Student: The target is the ATP-dependent Clp protease adapter ClpS from Arachnia.

Target sequence: MCPRPVPPPPRAAEEQPDSQVAVLESPLETPAEAWVTIVWDDPVNLMDYVTHVFCEYFGYPKPKSEELMLKVHTEGRAVVSAGNREAMERDVLAMQNYTLWATMEQQ

Starting binder: GEDEISPAEEKYLKKVVALLKKRLKGSYKAYGAKTVDEAVVRWLKQKLAKLKKVIKENPGGAKYAKAHYRYVKKTLMVLLKQMAAQ

This is the structural model for those sequences.
Amino acid sequence: MCPRPVPPPPRAAEEQPDSQVAVLESPLETPAEAWVTIVWDDPVNLMDYVTHVFCEYFGYPKPKSEELMLKVHTEGRAVVSAGNREAMERDVLAMQNYTLWATMEQQ
Amino acid sequence: GEDEISPAEEKYLKKVVALLKKRLKGSYKAYGAKTVDEAVVRWLKQKLAKLKKVIKENPGGAKYAKAHYRYVKKTLMVLLKQMAAQ
Repeated sequence: MCPRPVPPPPRAAEEQPDSQVAVLESPLETPAEAWVTIVWDDPVNLMDYVTHVFCEYFGYPKPKSEELMLKVHTEGRAVVSAGNREAMERDVLAMQNYTLWATMEQQ
Repeated sequence: GEDEISPAEEKYLKKVVALLKKRLKGSYKAYGAKTVDEAVVRWLKQKLAKLKKVIKENPGGAKYAKAHYRYVKKTLMVLLKQMAAQ
């Protein structure tokens, strides 16, 4: 069993701490698209809501948003965007503000 | 009404509650909770508060957030009913 791939959902006074998105890599970064945003399944995900969030925030066509939502539902997680560290920090915060479980990681 | 929970829906939502308890069992203290049940309640209430904000800030897409809000609220109601029966 891998203890890292499915982090516990953030909550209460510890919800939205910078520790999940804190990075110290500045001013120079690795090449663009070295980072990804990952959305994790949660037990109360309403599939149409998740699809809607991907369409609304990323501007993805509905078929792509549905594919990503199904990956989250069936595989437990999906990479929903890629880019530099600062861009993925913004995407992670946006997903969290939409009430989705999201993290980022370096490729 | 939209706040009513049918017997079939309640049976399904009990499964959702059980999954939430399982997911939070190993981490409920990180939510400042003394029990798993308390942690799930806090998790659901916080999600409801955030969904209200989403609805206010995105009125053009609000139907999806409102449907999700009702679903999360019903899940919370099922959990609270279980806790009261203890």

Tutor: All structures and binding effects here are computed, not measured, and may be mistaken.

Student: Does the mutant with Leu24→Val and Tyr64→Ala weaken or strengthen the binder's association with the target?

Tutor: Neither, by prediction, so the starting binder remains our working design. Position 24 loses its contact with target Pro9, while alanine at 64 still touches target His52, as tyrosine does. Neither larger side chain seems essential.

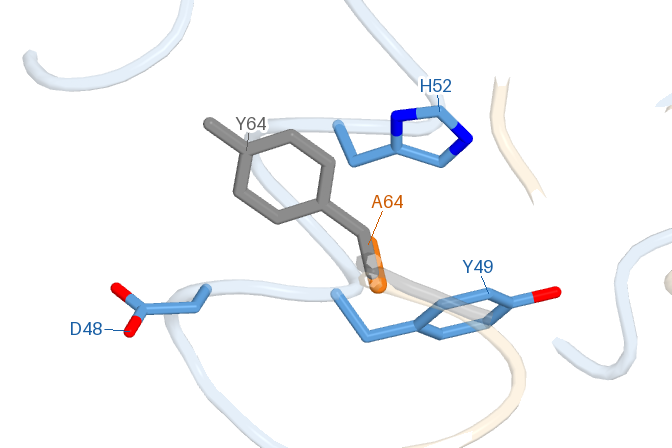
Tyr64→Ala, with the old side chain gray, the new one orange, and target Asp48, Tyr49 and His52 blue. In every panel, a dashed line is a polar contact in that particular model; a bond that most other predictions lack is treated as absent in the text.

Student: Weaker or stronger: the binder with Ala39→Leu and Tyr64→Leu?

Tutor: Predicted weaker. Binder Ala39 has no stable target contact and Tyr64 lies against target His52, but the mutant cannot be placed reliably, so its contacts and the cause are uncertain.

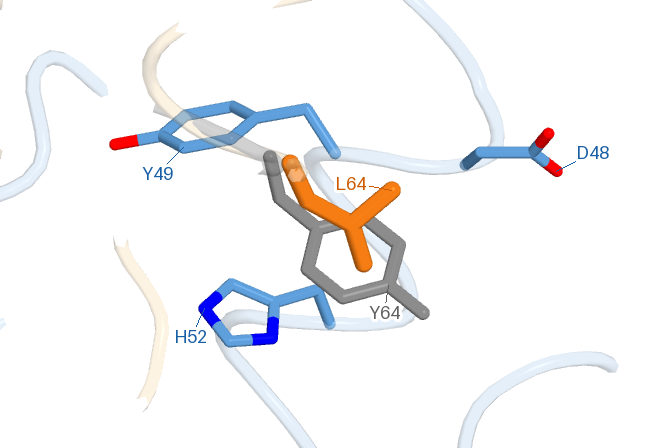
Tyr64→Leu beside target Asp48, Tyr49 and His52.

Student: True or false: Tyr31→Val would outperform the working design.

Tutor: False, they are expected to tie. This loop tyrosine only grazes target Pro8 and Pro9, so little seems lost when valine makes no lasting contact.

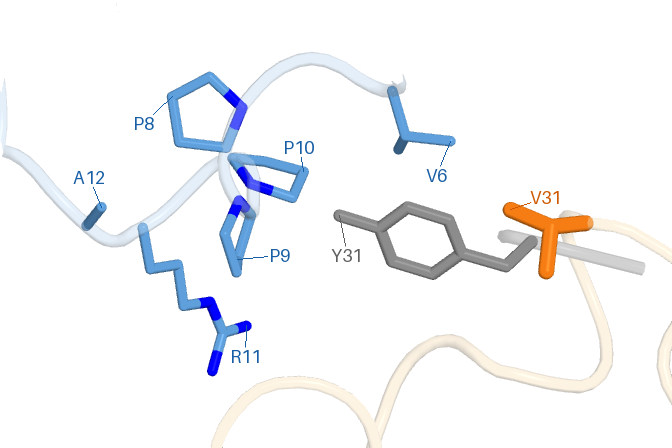
Tyr31→Val near target Pro8, Pro9 and Pro10.

Student: Is Gly61→Ile bad news for binding?

Tutor: No, good news: predicted binding rises sharply. Glycine in this loop just brushes target His52, whereas isoleucine rests against His52, Glu56 and Tyr98, probably covering surface that glycine leaves bare. Binder Asn58 also gains packing and a hydrogen bond with target Tyr98, and binder Tyr64 reaches target Tyr49. This becomes the working design.

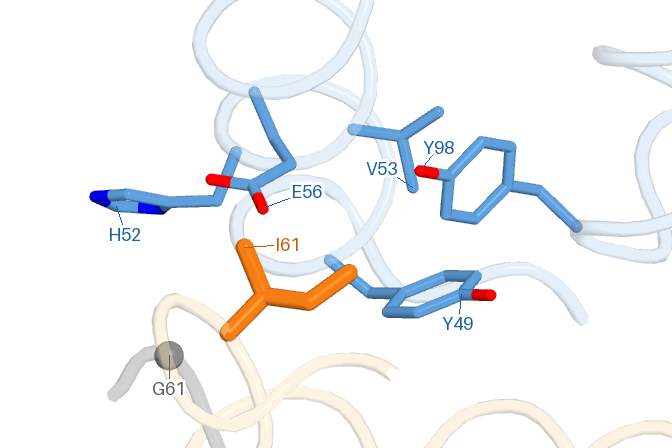
Gly61→Ile among target His52, Glu56 and Tyr98.

Student: Verdict on Lys47→Arg with Lys50→Ile?

Tutor: Neutral in the prediction, so both lysines stay. Arginine preserves the positive charge, the salt bridge to target Asp42 and the hydrogen bonds to Asn45 and the Thr99 backbone. Isoleucine trades a hydrogen bond to the target's Gln96 backbone for packing on Asn97.

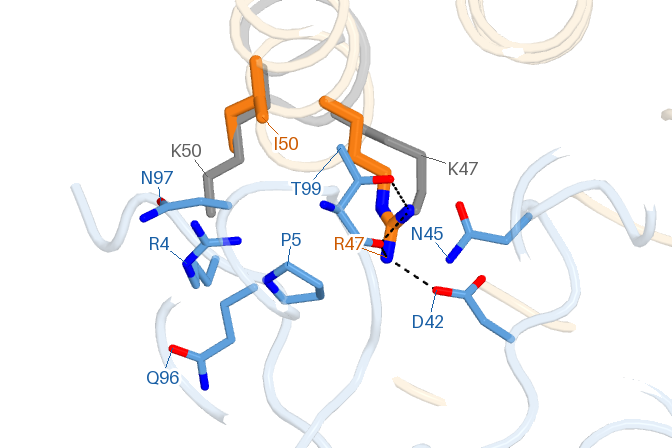
Lys47→Arg and Lys50→Ile with target Asp42, Asn45, Gln96, Asn97 and Thr99.

Student: Does Val16→Tyr weaken or strengthen the association?

Tutor: It is predicted to weaken it. Either residue meets target Pro43 from the binder's first helix, but binder His68 loses contact with target Leu46. The bulky ring may disturb how the binder sits.

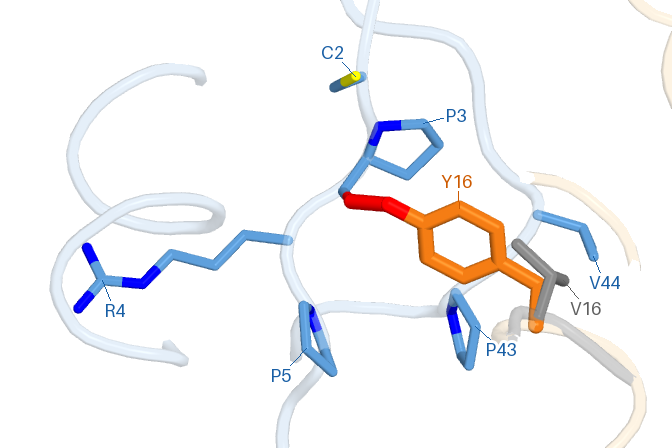
Val16→Tyr near target Pro43 and Val44, with the old binder overlaid on the new pose.

Student: Weaker or stronger with Asn58→His and His68→Asn?

Tutor: Stronger, as modelled, and both swaps join the working design. Position 58 keeps its hydrogen bond and packing with target Tyr98. Position 68, in the third helix, exchanges a hydrogen bond to target Asn45 for bonds to the backbone of Val44 and Leu46. An amide can both donate and accept hydrogen bonds, which plausibly suits this target loop, though neither swap can be credited alone.

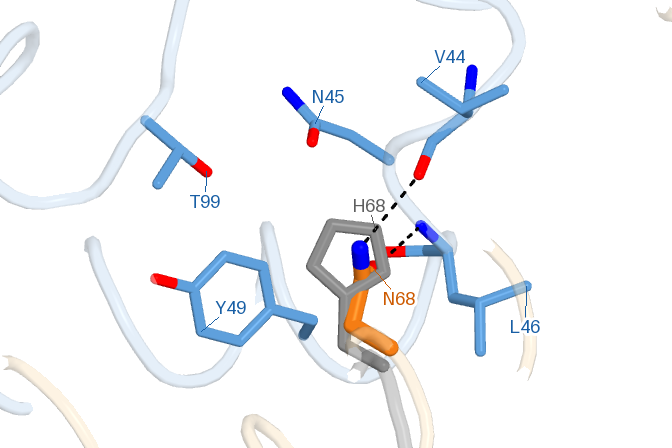
His68→Asn beside target Val44, Asn45 and Leu46.

Student: True or false: Gln46→Met with His58→Thr would bind better than the working design.

Tutor: False, the prediction is a tie. Position 46 loses only a glancing contact with target Arg4. Threonine at 58 gives up target Tyr98 but leans on Glu56, which may compensate.

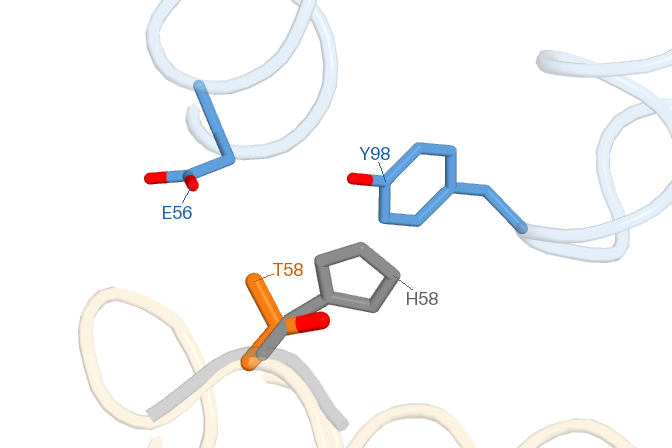
His58→Thr with target Glu56 and Tyr98.

Student: Frankly, are Trp43→Met and Asn68→Gln bad news?

Tutor: No, computed binding improves, and both are carried forward. Methionine loses the tryptophan's contacts with target Asp42 and Val44, while binder Arg23 gains a salt bridge to that aspartate. Glutamine retains the bonds to the target backbone and adds one to Asn45. Either swap could be responsible.

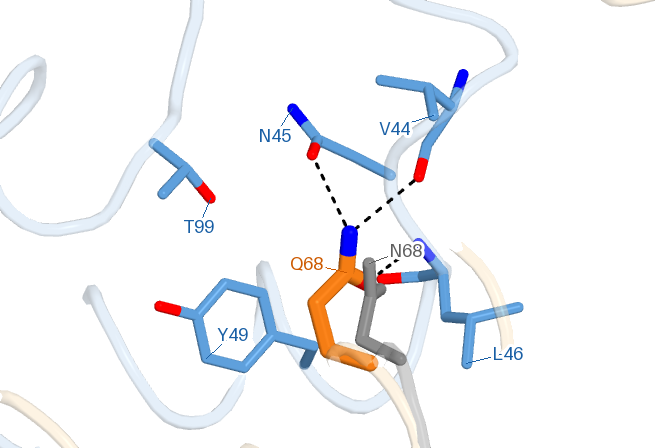
Asn68→Gln beside target Val44, Asn45, Leu46 and Tyr49.

Student: Verdict on His58→Thr with Gln68→Asn?

Tutor: Predicted neutral, so neither is kept. Threonine loses the histidine's hydrogen bonds to target Glu56 and Tyr98 but still touches Glu56. Asparagine reproduces the glutamine's contacts, suggesting that the amide matters more than the side chain's length.

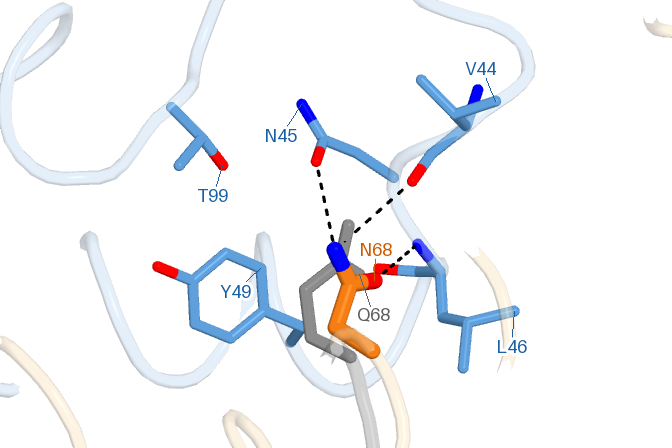
Gln68→Asn with target Val44, Asn45 and Leu46.

Student: Do Arg23→Phe and Ile61→His weaken or strengthen the association?

Tutor: They weaken it greatly in the prediction. Phenylalanine lies against target Pro43 and Trp101 but cannot form the arginine's salt bridge to Asp42. Histidine at 61 keeps target His52 while losing Glu56 and Tyr98, and the binder shifts position. Lost charge pairing, lost packing or both could explain it.

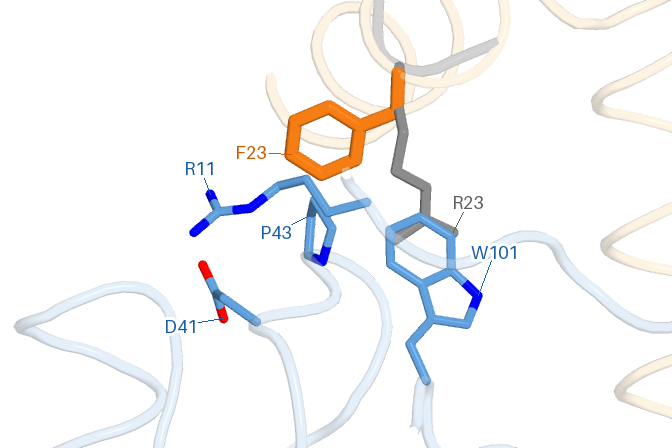
Arg23→Phe near target Asp41, Pro43 and Trp101, with the old binder overlaid on the new pose.

Student: Weaker or stronger: the mutant with Ala65→Leu and Gln68→Val?

Tutor: Predicted far weaker, though with no trustworthy bound structure to inspect. Valine's side chain cannot replace the glutamine's hydrogen bonds to target Val44, Asn45 and Leu46, and leucine might crowd target Tyr49 where alanine fits. Both explanations are conjecture.

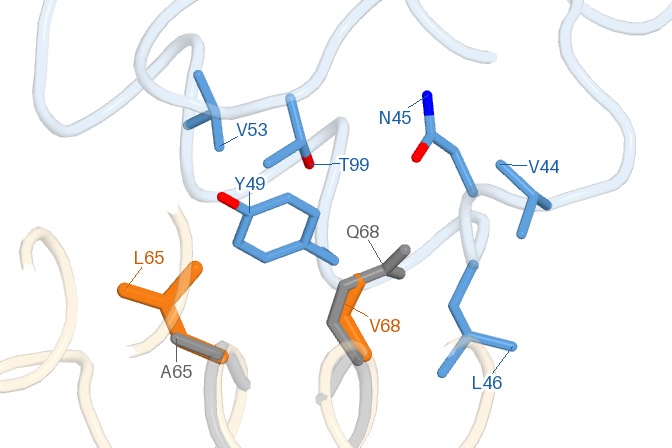
Gln68→Val and Ala65→Leu near target Val44, Leu46 and Tyr49, with the mutant overlaid on the earlier design's pose.

Student: True or false: Ala65→Met with Gln68→Val would outperform the working design.

Tutor: False, it is expected to fall far short. Methionine touches target Tyr98 as well as Tyr49, but binder Leu51 loses its hold on that same Tyr49. Valine sits against target Leu46 and Tyr49 without any of the glutamine's hydrogen bonds. Their loss is a likely cause, but both valine mutants also enlarge position 65, so the effects cannot be separated.

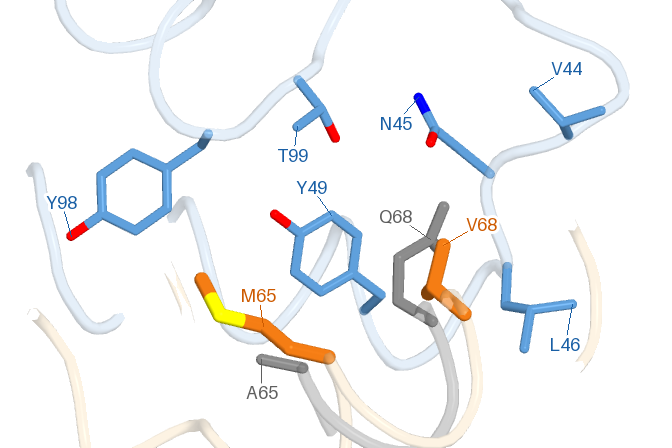
Gln68→Val and Ala65→Met with target Leu46, Tyr49 and Tyr98.

Student: Is Ile61→Leu bad news for binding?

Tutor: No, the modelled effect is neutral, and isoleucine stays. Leucine covers the same target His52, Glu56 and Tyr98, plus Val53, so this patch appears to accept either aliphatic shape.

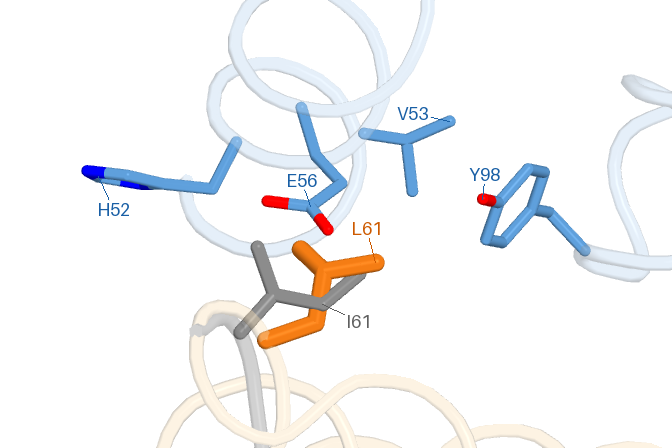
Ile61→Leu among target His52, Val53, Glu56 and Tyr98, with the old binder overlaid on the new pose.

Student: Verdict on Leu44→Ala with Gln68→Asn?

Tutor: Neutral, as computed. Binder Leu44 only skims target Val44, so alanine gives up little. Asparagine again preserves the hydrogen bonds to target Asn45 and the neighbouring backbone.

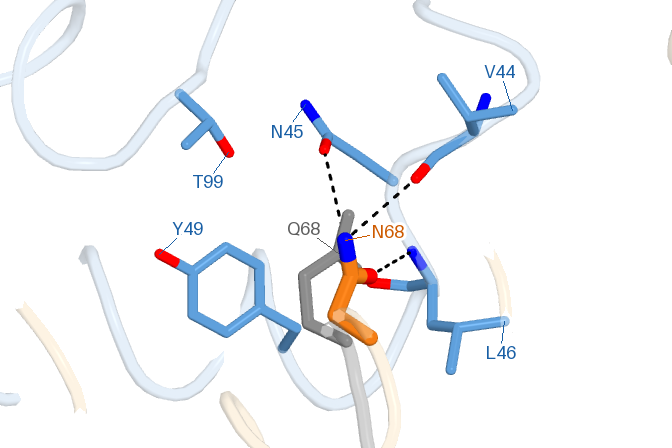
Gln68→Asn beside target Val44, Asn45, Leu46 and Tyr49.

Student: Do Lys47→His and Tyr64→Met weaken or strengthen the association?

Tutor: Neither, according to the prediction. Histidine still touches target Thr99 but loses the bond to its backbone and the salt bridge to Asp42. Methionine stays against target Asp48 and His52, without the tyrosine's hydrogen bond or its contact with Tyr49. New packing by binder Leu20 and Ile61 may compensate, but the contacts don't clearly explain the tie.

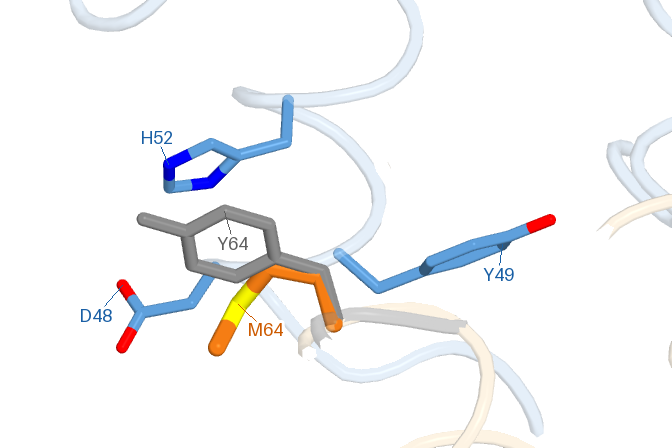
Tyr64→Met near target Asp48, Tyr49 and His52, with the old binder overlaid on the new pose.

Student: Weaker or stronger with Tyr64→Trp?

Tutor: Neither is predicted. Tryptophan covers target Asp48, Tyr49 and His52 as tyrosine does, but lacks the hydrogen bond to His52, which therefore seems dispensable.

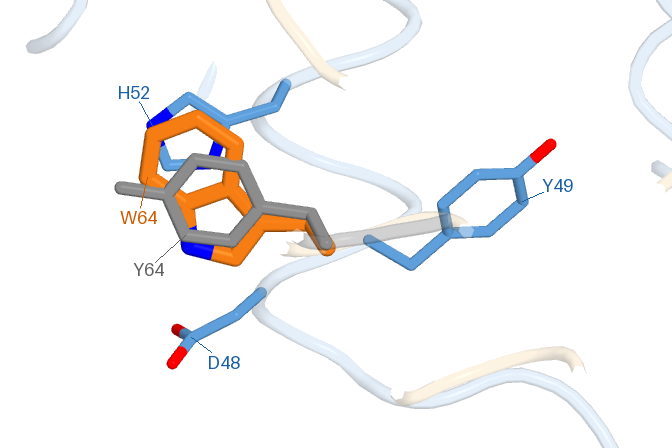
Tyr64→Trp beside target Asp48, Tyr49 and His52, with the old binder overlaid on the new pose.

Student: True or false: Lys50→Glu with Tyr71→Gln would beat the working design.

Tutor: False, their computed binding is about equal. Hydrogen bonds to the target backbone at Gln96 and Pro43 disappear, but position 50 still touches target Thr99, and 71 still touches target Val44 and Leu46. The binder shifts and gains packing around target Pro43 and Val44, perhaps offsetting the losses.

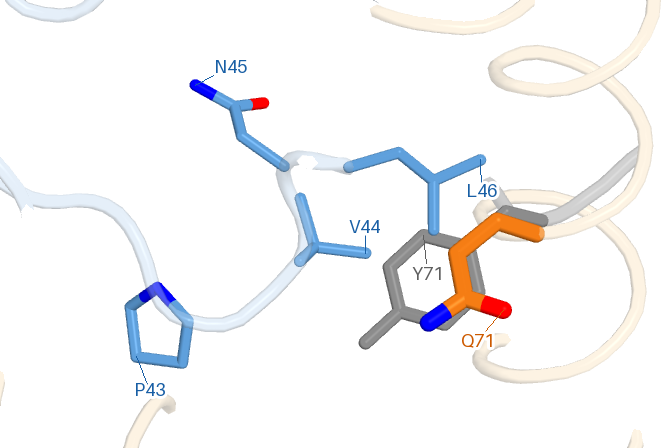
Tyr71→Gln with target Pro43, Val44 and Leu46.

Student: Are Val16→Ile and Tyr28→Leu bad news?

Tutor: No, they are predicted to be neutral. Isoleucine meets target Pro43 as valine does, and position 28 makes no stable target contact either way. Binder Arg23 exchanges its salt bridge for a bond to the target's Asp41 backbone and packing on Pro43.

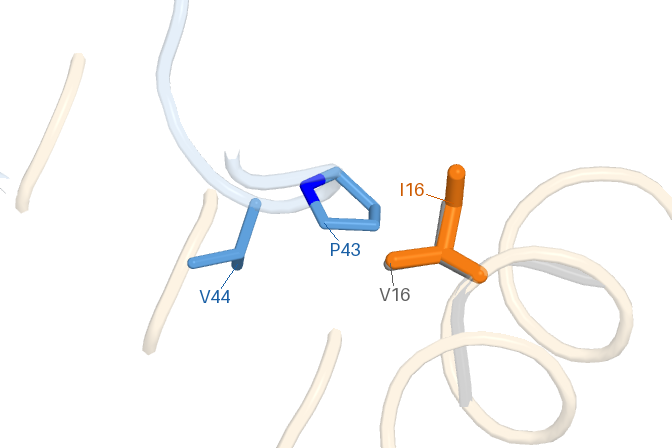
Val16→Ile near target Pro43 and Val44, with the old binder overlaid on the new pose.

Student: Which design comes out best overall?

Tutor: The one carrying Trp43→Met, Asn58→His, Gly61→Ile and His68→Gln relative to the start. Its predicted binding is far better, and its interface is modelled with confidence.

Final binder: GEDEISPAEEKYLKKVVALLKKRLKGSYKAYGAKTVDEAVVRMLKQKLAKLKKVIKEHPGIAKYAKAQYRYVKKTLMVLLKQMAAQ

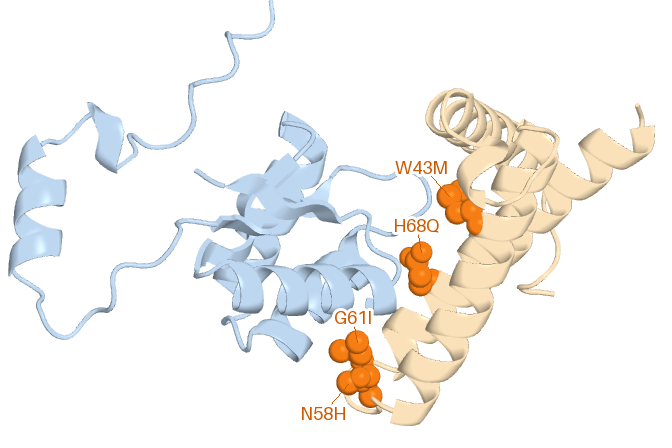
The whole complex, with the target pale blue, the binder pale orange and side chains that differ from the start as orange spheres.

Student: So what does this target want from a binder?

Tutor: The predictions favor isoleucine or leucine at binder position 61, against target His52, Glu56 and Tyr98; replacing glycine there is the only gain traced to a single swap. At 68 they favor an amide, asparagine or glutamine, bonding to the backbone of target Val44 and Leu46. Valine or isoleucine at 16 suits target Pro43.

The best design also keeps a small alanine at 65 against target Tyr49, and positive side chains at 23 and 47 beside target Asp42, although each salt bridge is absent in a mutant that ties. Positions 50, 58, 64 and 71 touch the target but accept some variation.

The predictions argue against tyrosine at 16, phenylalanine at 23 combined with histidine at 61, and valine at 68 combined with a larger residue at 65. With less structural certainty, they also disfavor leucines at 39 and 64 together.